Mutating a minibinder against a bacterial DUF4387 domain-containing protein

The target, a bacterial DUF4387 domain-containing protein or possibly one domain of it: MTTQKLSELAKTIRSKNAGVNKITFDIIFRDGATYERVKRSRVLTREGMAGLFRIPPERISDFVEYDPGYAIKFTIYRLRPSGSAGDGDIFGAQQYAPLLDLPIPA

The starting design, a 94-residue minibinder: QSLEEIIEFLRENFPEELEEEEEFEFPDSSSDDDHIAIFIDSDYDDDDGEYDVTLFAFSGNDLYLYDFQFYGYSRLRNSIEILYDYFGDFDVFR

The two are predicted to dock like this:
Amino acid sequence: MTTQKLSELAKTIRSKNAGVNKITFDIIFRDGATYERVKRSRVLTREGMAGLFRIPPERISDFVEYDPGYAIKFTIYRLRPSGSAGDGDIFGAQQYAPLLDLPIPA
Amino acid sequence: QSLEEIIEFLRENFPEELEEEEEFEFPDSSSDDDHIAIFIDSDYDDDDGEYDVTLFAFSGNDLYLYDFQFYGYSRLRNSIEILYDYFGDFDVFR
Repeated sequence: MTTQKLSELAKTIRSKNAGVNKITFDIIFRDGATYERVKRSRVLTREGMAGLFRIPPERISDFVEYDPGYAIKFTIYRLRPSGSAGDGDIFGAQQYAPLLDLPIPA
Repeated sequence: QSLEEIIEFLRENFPEELEEEEEFEFPDSSSDDDHIAIFIDSDYDDDDGEYDVTLFAFSGNDLYLYDFQFYGYSRLRNSIEILYDYFGDFDVFR
């Protein structure tokens, strides 16, 4: 086995609104060893997330590795304000989907 | 402080602001001290803005993730002071 999906390594992967113009993502890992393994892979980085979401790195307003919680948290600017015309996810709660199948090296 | 005490404190002091919570148990983690981190997820706005905040609370082997929405910067600032008085030292991220 050469990779595992991020959804297999994390206890939770979620998104929510961060005001009307941003969406924040939380990834909580099962234990410290898994968290450190994922950090060492360098897949979950500011640059990696910009690539995954097909956005310029400037649209990622924050990227934090919170070691005590075995968590990675990052925030991106929305293309459309929450609740505006064309917004398919008013609460920002479905935006995490590209993370689910993200391959992480063993 | 027990996890039930933390939940009760948050519900008692922030009943209108507390939106969701999730619990995580870590089998290999151990901490003698409670600690929290607060992430102010929204951009700064004036005093009539809405602020989305994520609070991580770690007690023993448990991590709780709390979602808050505060109306106005003054309420947010005062609420951070309330959290500081209850938890003591903690991290604030913007």

The site lay mostly on the target's strands. It combined a basic region (K11, R14, K16, K22 and K73) with a largely nonpolar one (I28, V64, Y66, P68, Y70 and A71), and included the acidic D26, D31 and D62. The binder met it with four strands and their loops. All structures and outcomes here came from computation, not from experiment.

1. The first round tried E22L/D41T/D67K, and predicted affinity decreased sharply from that of the starting design. The variant could not be placed reliably on the target. Binder D41 had formed salt bridges with target K16 and K73, and binder D67 with target R14. Threonine carries no charge and lysine reverses it, so poorer charge pairing was a likely cause.

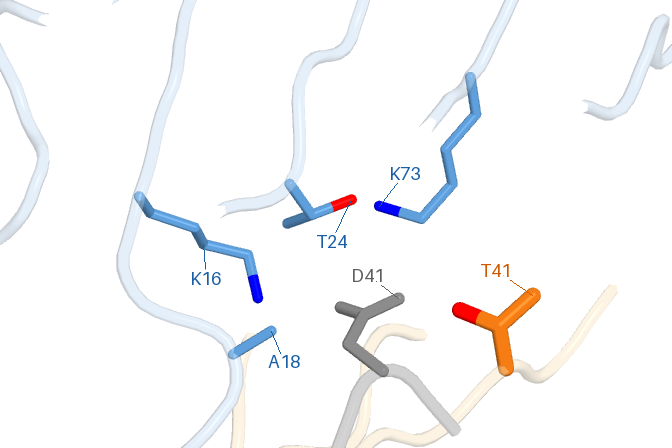
D41T laid onto the earlier pose near target K16, A18, T24 and K73, with the old side chain gray, the new one orange and target residues blue. In every panel, a dashed line is a polar contact in that particular model; the text follows the consensus of the predictions, so the two can differ.

2. D28A/T54Q/F56S/L65F was a far poorer predicted binder, again without a dependable pose. On binder strand 3, T54 had hydrogen-bonded to target K16 and K73, while F56 had rested against target Y66 and A71. Glutamine might have overreached those lysines, and serine could hardly replace a ring, but neither effect was tested alone.

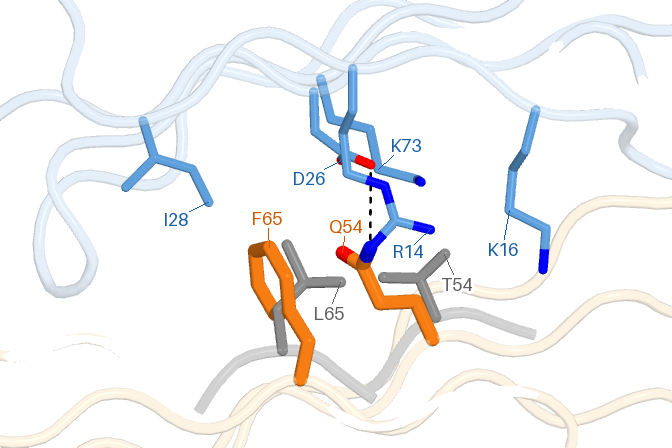
T54Q and L65F with target R14, K16, D26, I28 and K73.

3. With F24W/E25P/D43P/F56M, the modelled interface deteriorated severely, and the pose was uncertain. The backbone of binder E25 had hydrogen-bonded to target K11, and binder D43 had paired with target K22. Proline has neither an amide hydrogen nor a charge, so it could have disrupted both.

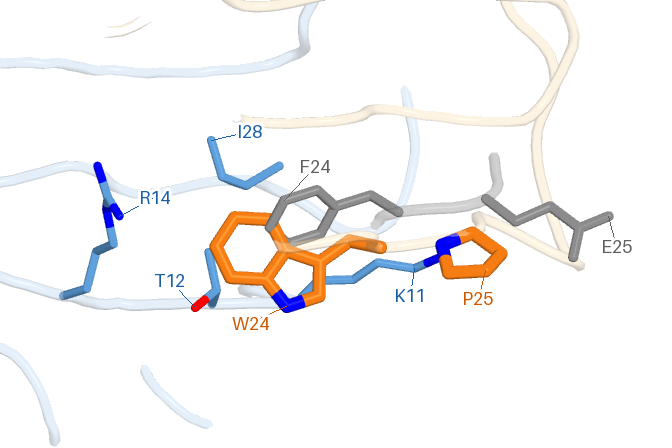
F24W and E25P laid onto the earlier pose beside target K11, T12, R14 and I28.

4. F24L/A37V/D41K was predicted to bind worse. No trustworthy pose emerged to show the new contacts. The mutations on strands 1 and 2 stayed hydrophobic, whereas D41K put a positive charge where the binder had engaged target K16 and K73, which made repulsion a reasonable suspect.

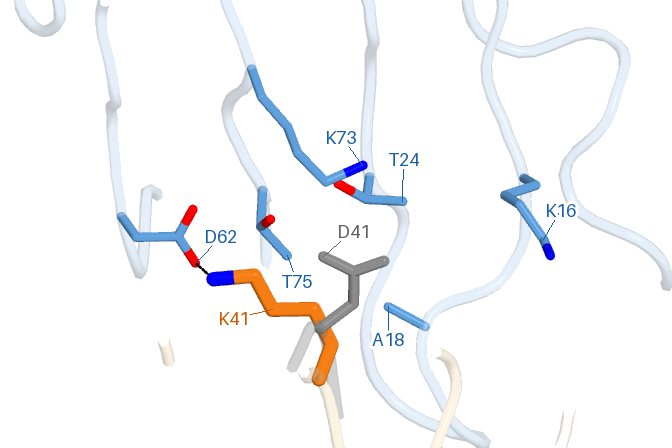
D41K among target K16, A18, T24, D62, K73 and T75.

5. Predicted affinity also decreased with E25Y/D41R/D43R. Binder R41 found a salt bridge to target D62 and a hydrogen bond to target T75, but gave up the lysine pairings. Binder R43 exchanged its bridge to target K22 for contact with target V20 and N21. These new partners apparently did not compensate.

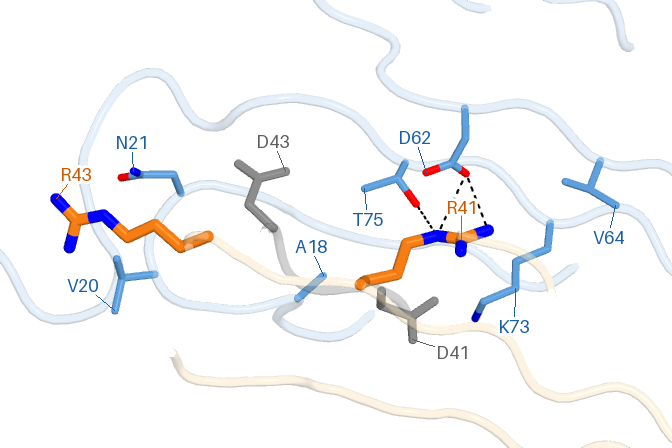
D41R and D43R with target A18, V20, N21, D62, K73 and T75.

6. F24Y/E25D/F39H/D43N was expected to hurt binding. Binder Y24 kept target T12 but lost K11 and I28. On strand 2, binder H39 hydrogen-bonded to target D62 while leaving V64 and Y66, and binder N43 could not sustain the salt bridge to target K22. Both nonpolar contact and charge pairing may have mattered.

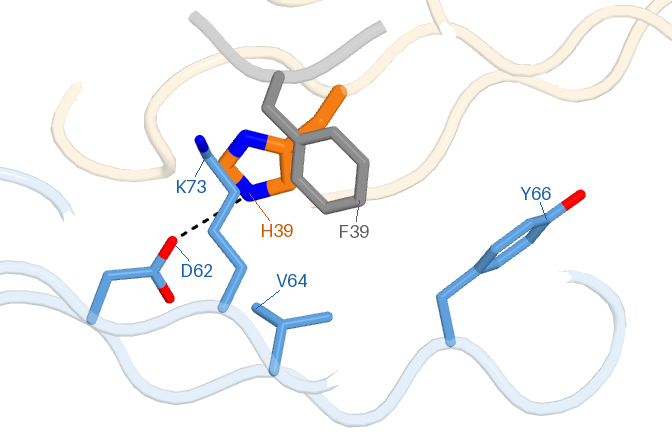
F39H beside target D62, V64, Y66 and K73.

7. F24Q/S42V/D91E was predicted to bind much worse, and its placement was unreliable. Glutamine replaced a binder ring that had covered target K11, T12 and I28, while valine removed the hydroxyl from a loop serine bonded to the backbone of target G19. Either loss could have contributed.

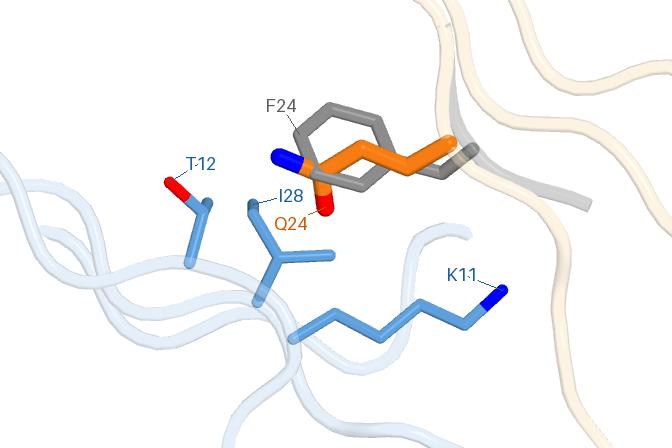
F24Q laid onto the earlier pose near target K11, T12 and I28.

8. The modelled interface improved with E22I/H35R/R94H, which replaced the starting design as the running best. Binder I22 settled against target R14, which the glutamate had only grazed. Binder R35 drew away from target P68, and binder H94 remained peripheral. Meanwhile, binder F58 gained contact with target Y66 and G69, so the benefit may have been partly indirect.

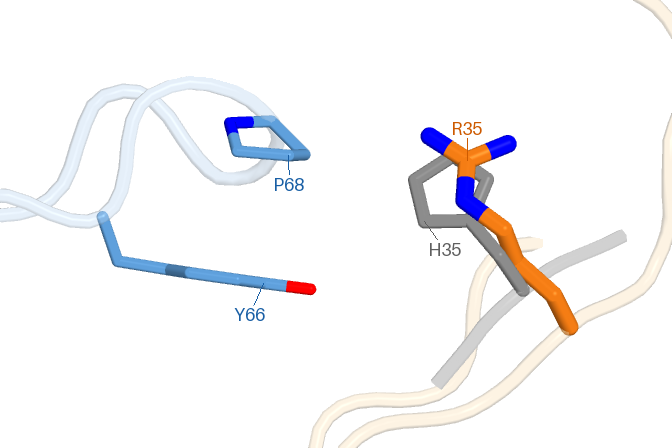
H35R near target Y66 and P68.

9. I22L/D28N/S42D/D67E decreased predicted affinity steeply and left the pose unresolved. Binder D28 had contacted target D31 and the backbone of G32, and binder D67 had bridged to target R14. These were mostly conservative substitutions, and D67E kept its charge, so geometry may have mattered, but the culprit could not be identified.

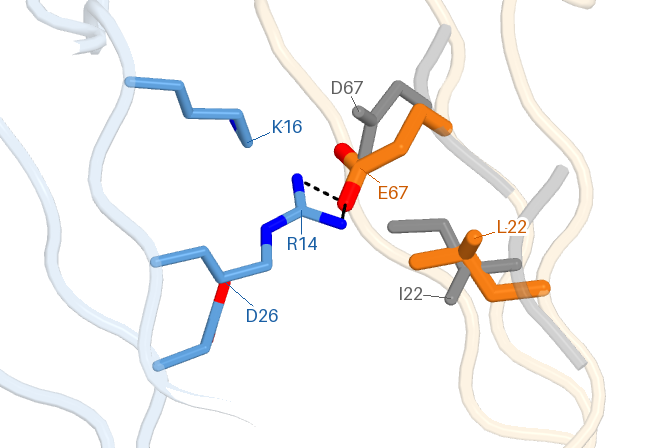
D67E and I22L with target R14, K16 and D26.

10. F26R/S42E made a much poorer predicted binder. Binder R26 hydrogen-bonded to the backbone of target P68 but lost the ring's contacts with target I28 and G69. Binder E42 left target G19 to pair with K22, while binder D41 and D43 lost their bonds to that lysine. The added acid seemed to displace existing interactions.

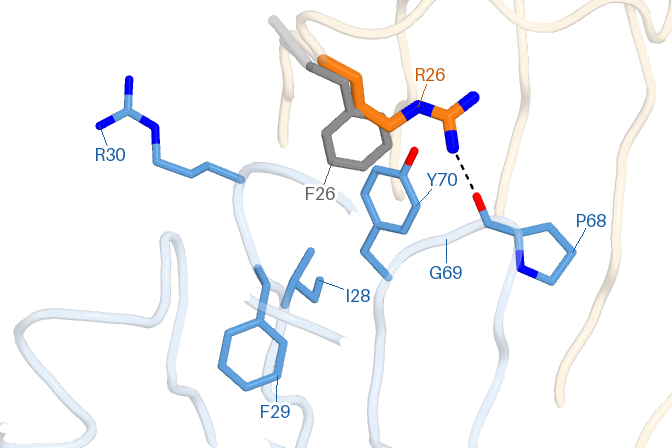
F26R with target I28, R30, P68, G69 and Y70.

11. P27E/F39M/D52Q was expected to hurt considerably. Binder E27 gained a salt bridge and a backbone hydrogen bond with target R30, although it also approached the acidic target D31. However, binder M39 lost target V64, and binder Q52 lost the hydrogen bond to target G19. Backbone bonds from binder E25 and D41 also disappeared, and together these losses may have outweighed the gain.

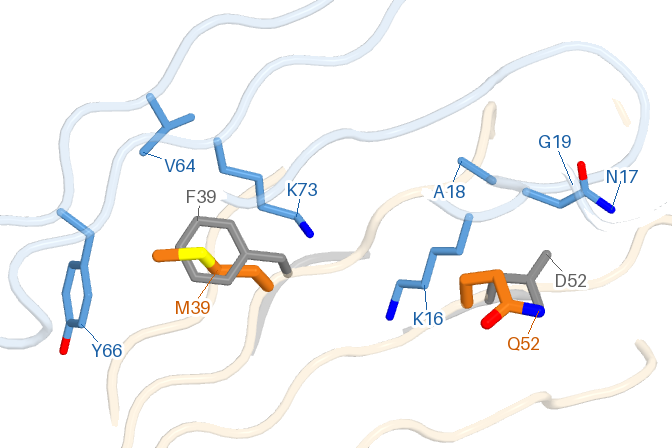
F39M and D52Q with target K16, A18, G19, V64, Y66 and K73.

12. F24N/L63K/L65A caused the modelled interface to deteriorate greatly, and the binder shifted on the target. Binder N24 made no lasting contact where phenylalanine had covered target I28 and its neighbours. On strand 4, binder K63 reached target K11, I28, P68 and Y70, yet binder F26 lost target G69 and Y70. Losing hydrophobic side chains may have let the binder slide.

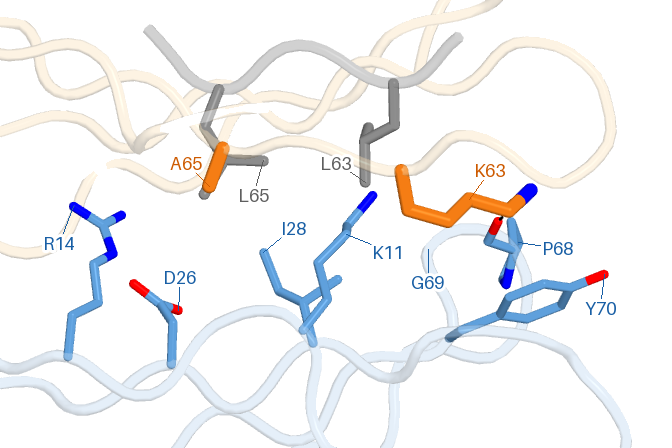
L63K and L65A with target K11, R14, I28, P68, G69 and Y70.

13. F26L/P27D was predicted to bind better and was carried forward. Binder L26 kept target Y70 and traded I28 and G69 for R30. Binder D27 formed a salt bridge and a backbone-to-backbone hydrogen bond with target R30, despite the nearby target D31. Further along the loop, binder D28 bonded to target Y70 and binder S30 to the backbone of target P68. E27 had engaged that arginine similarly in round 11, so the accompanying mutations probably mattered too.

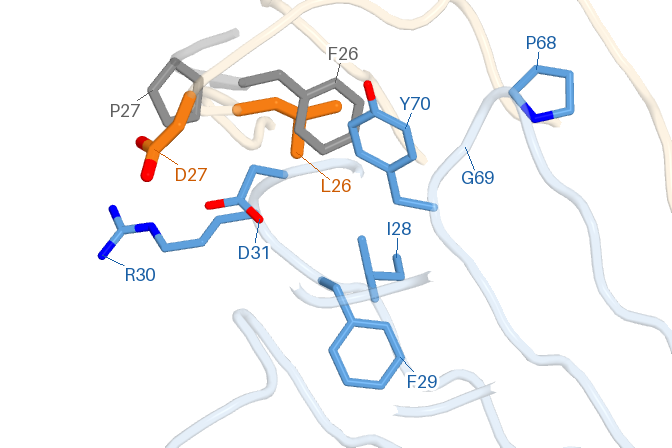
F26L and P27D with target I28, R30, D31, G69 and Y70.

14. Predicted affinity decreased with E20S/E25D/D27L/L63A. Binder L27 retained the backbone bond to target R30 but could not form the salt bridge. Binder D25 lost the backbone bond to target K11, and binder A63 no longer reached target I28. Removing the like charge beside target D31 was seemingly not enough to offset these losses.

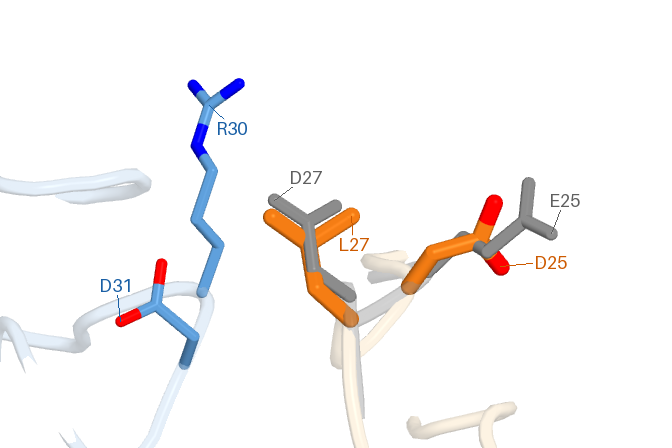
D27L and E25D near target R30 and D31.

15. P15G/F24V/S29K/F56Y was a better predicted binder and became the running best. Binder Y56 kept target Y66 and A71, gave up I28 and hydrogen-bonded to target D26, as a tyrosine hydroxyl can. Binder V24 still touched target K11 and I28, so a ring was not essential there. The backbone of binder K29 bonded to target Y70, while binder G15 made no steady contact. Elsewhere, binder D27, D52 and T54 gained polar links to target K11, K16 and R14, respectively.

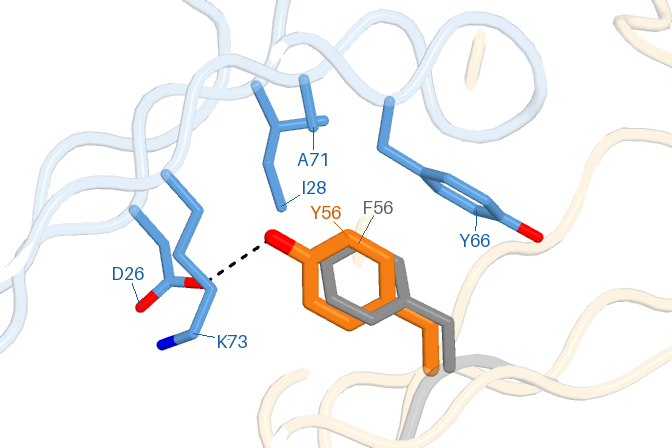
F56Y among target D26, I28, Y66, A71 and K73.

16. The modelled interface deteriorated with S42N/Y56F. Binder F56 added contact with target I28 and G69 but lost the hydrogen bond to target D26. Binder N42 made a backbone bond to target K22 as binder D41 lost its own, and binder T54 let go of target R14. This supported a role for the tyrosine hydroxyl, although S42N could have shared the blame.

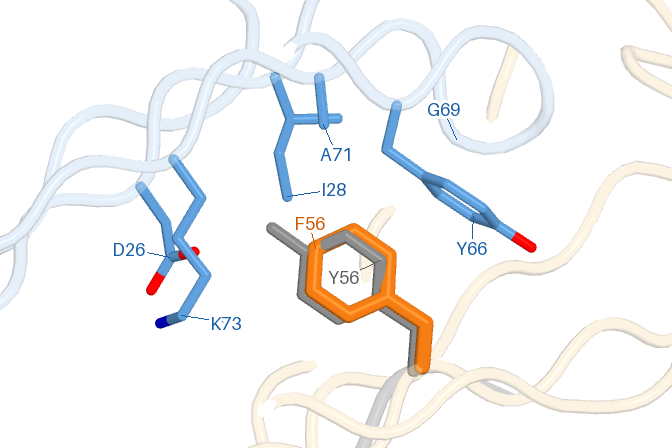
Y56F with target D26, I28, Y66, G69 and A71.

17. I40L/D91E left predicted affinity essentially unchanged and was not kept. Neither side chain at binder position 40 held onto the target, and binder E91 preserved the aspartate's hydrogen bond to target Y66. The salt bridge between binder D52 and target K16 vanished without an evident cost.

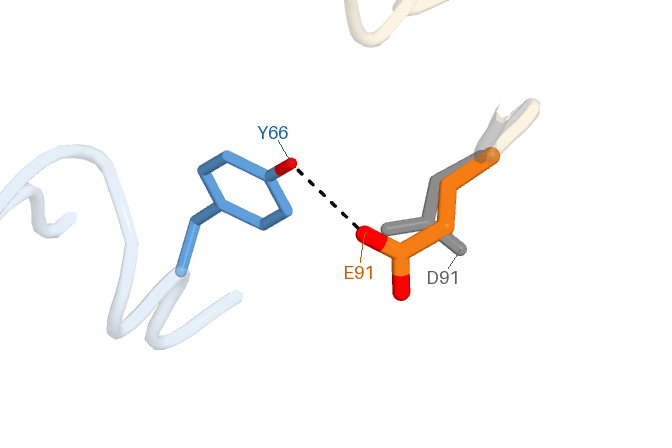
D91E beside target Y66.

18. With L26F/D28Q/L65R, the design was predicted to bind far worse. Binder F26 broadened its contacts, but binder Q28 and K29 lost their hydrogen bonds to target Y70. Binder R65 formed a salt bridge with target D26 at the price of sitting near target R14 and K16. Repulsion and a loosened loop were both plausible causes.

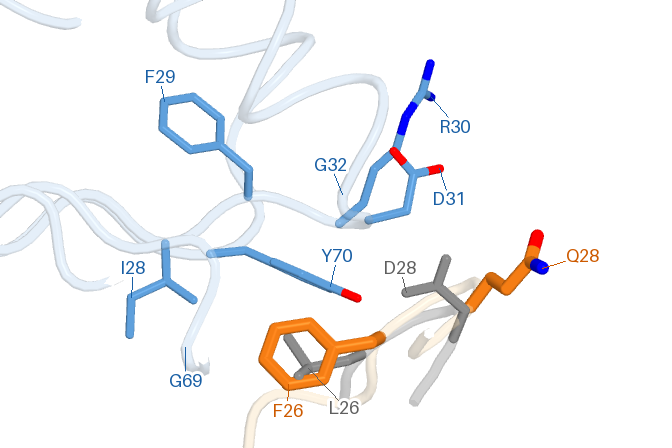
L26F and D28Q with target I28, R30, D31, G69 and Y70.

19. E25D/F39Y/F58I made no appreciable difference to predicted affinity, and the running best stood. Binder D25 kept the backbone bond to target K11. Binder Y39 held target K73 while exchanging Y66 for V64, and binder I58 retained only target P68. The contacts did not explain why losing this much of target Y66 was tolerated.

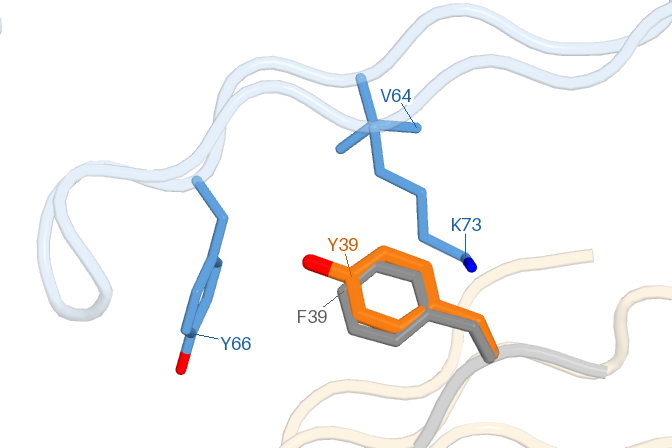
F39Y with target V64, Y66 and K73.

The best design overall came from round 15. It carried P15G/E22I/F24V/F26L/P27D/S29K/H35R/F56Y/R94H, had a confidently modelled interface and was predicted to bind far better than the start.

Final sequence: QSLEEIIEFLRENFGEELEEEIEVELDDKSSDDDRIAIFIDSDYDDDDGEYDVTLYAFSGNDLYLYDFQFYGYSRLRNSIEILYDYFGDFDVFH

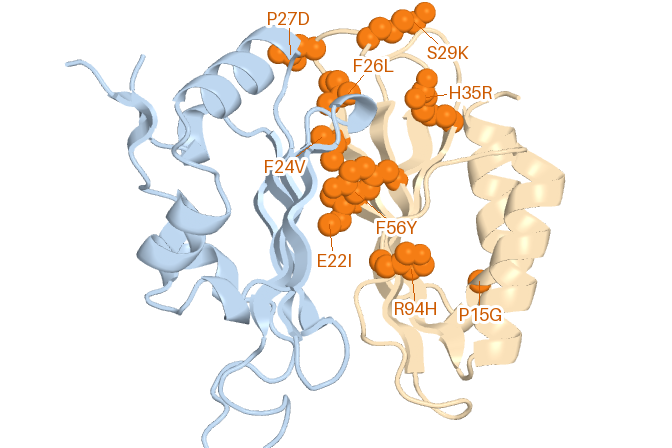
The whole final complex, with the target pale blue, the binder pale orange and side chains that differ from the start as orange spheres.

Because mutations always came in groups, preferences at single positions remained inferences. The predictions favored acids facing the target's basic region: binder D41 at target K73, D43 at K22, D52 at K16 and D67 at R14, with binder T54 hydrogen-bonding to target R14 and K73. They also favored the binder loop from L26 to S30 lying along target R30, P68 and Y70, with aspartates at 27 and 28.

For nonpolar contact, the predictions favored binder V24 and L63 against target I28, leucine at 65, and rings at 39 and 56 near target Y66 and K73. Tyrosine appeared to suit 56 because it could also bond to target D26. Binder positions 25, 40, 58 and 91 tolerated modest substitutions in some combinations.

The predictions disfavored variants with positive charge at binder 41, 43, 65 or 67, polar amides at 24, alanine or lysine at 63, or any tested replacement of D28 or S42. A new salt bridge was often not enough when established contacts were lost alongside it.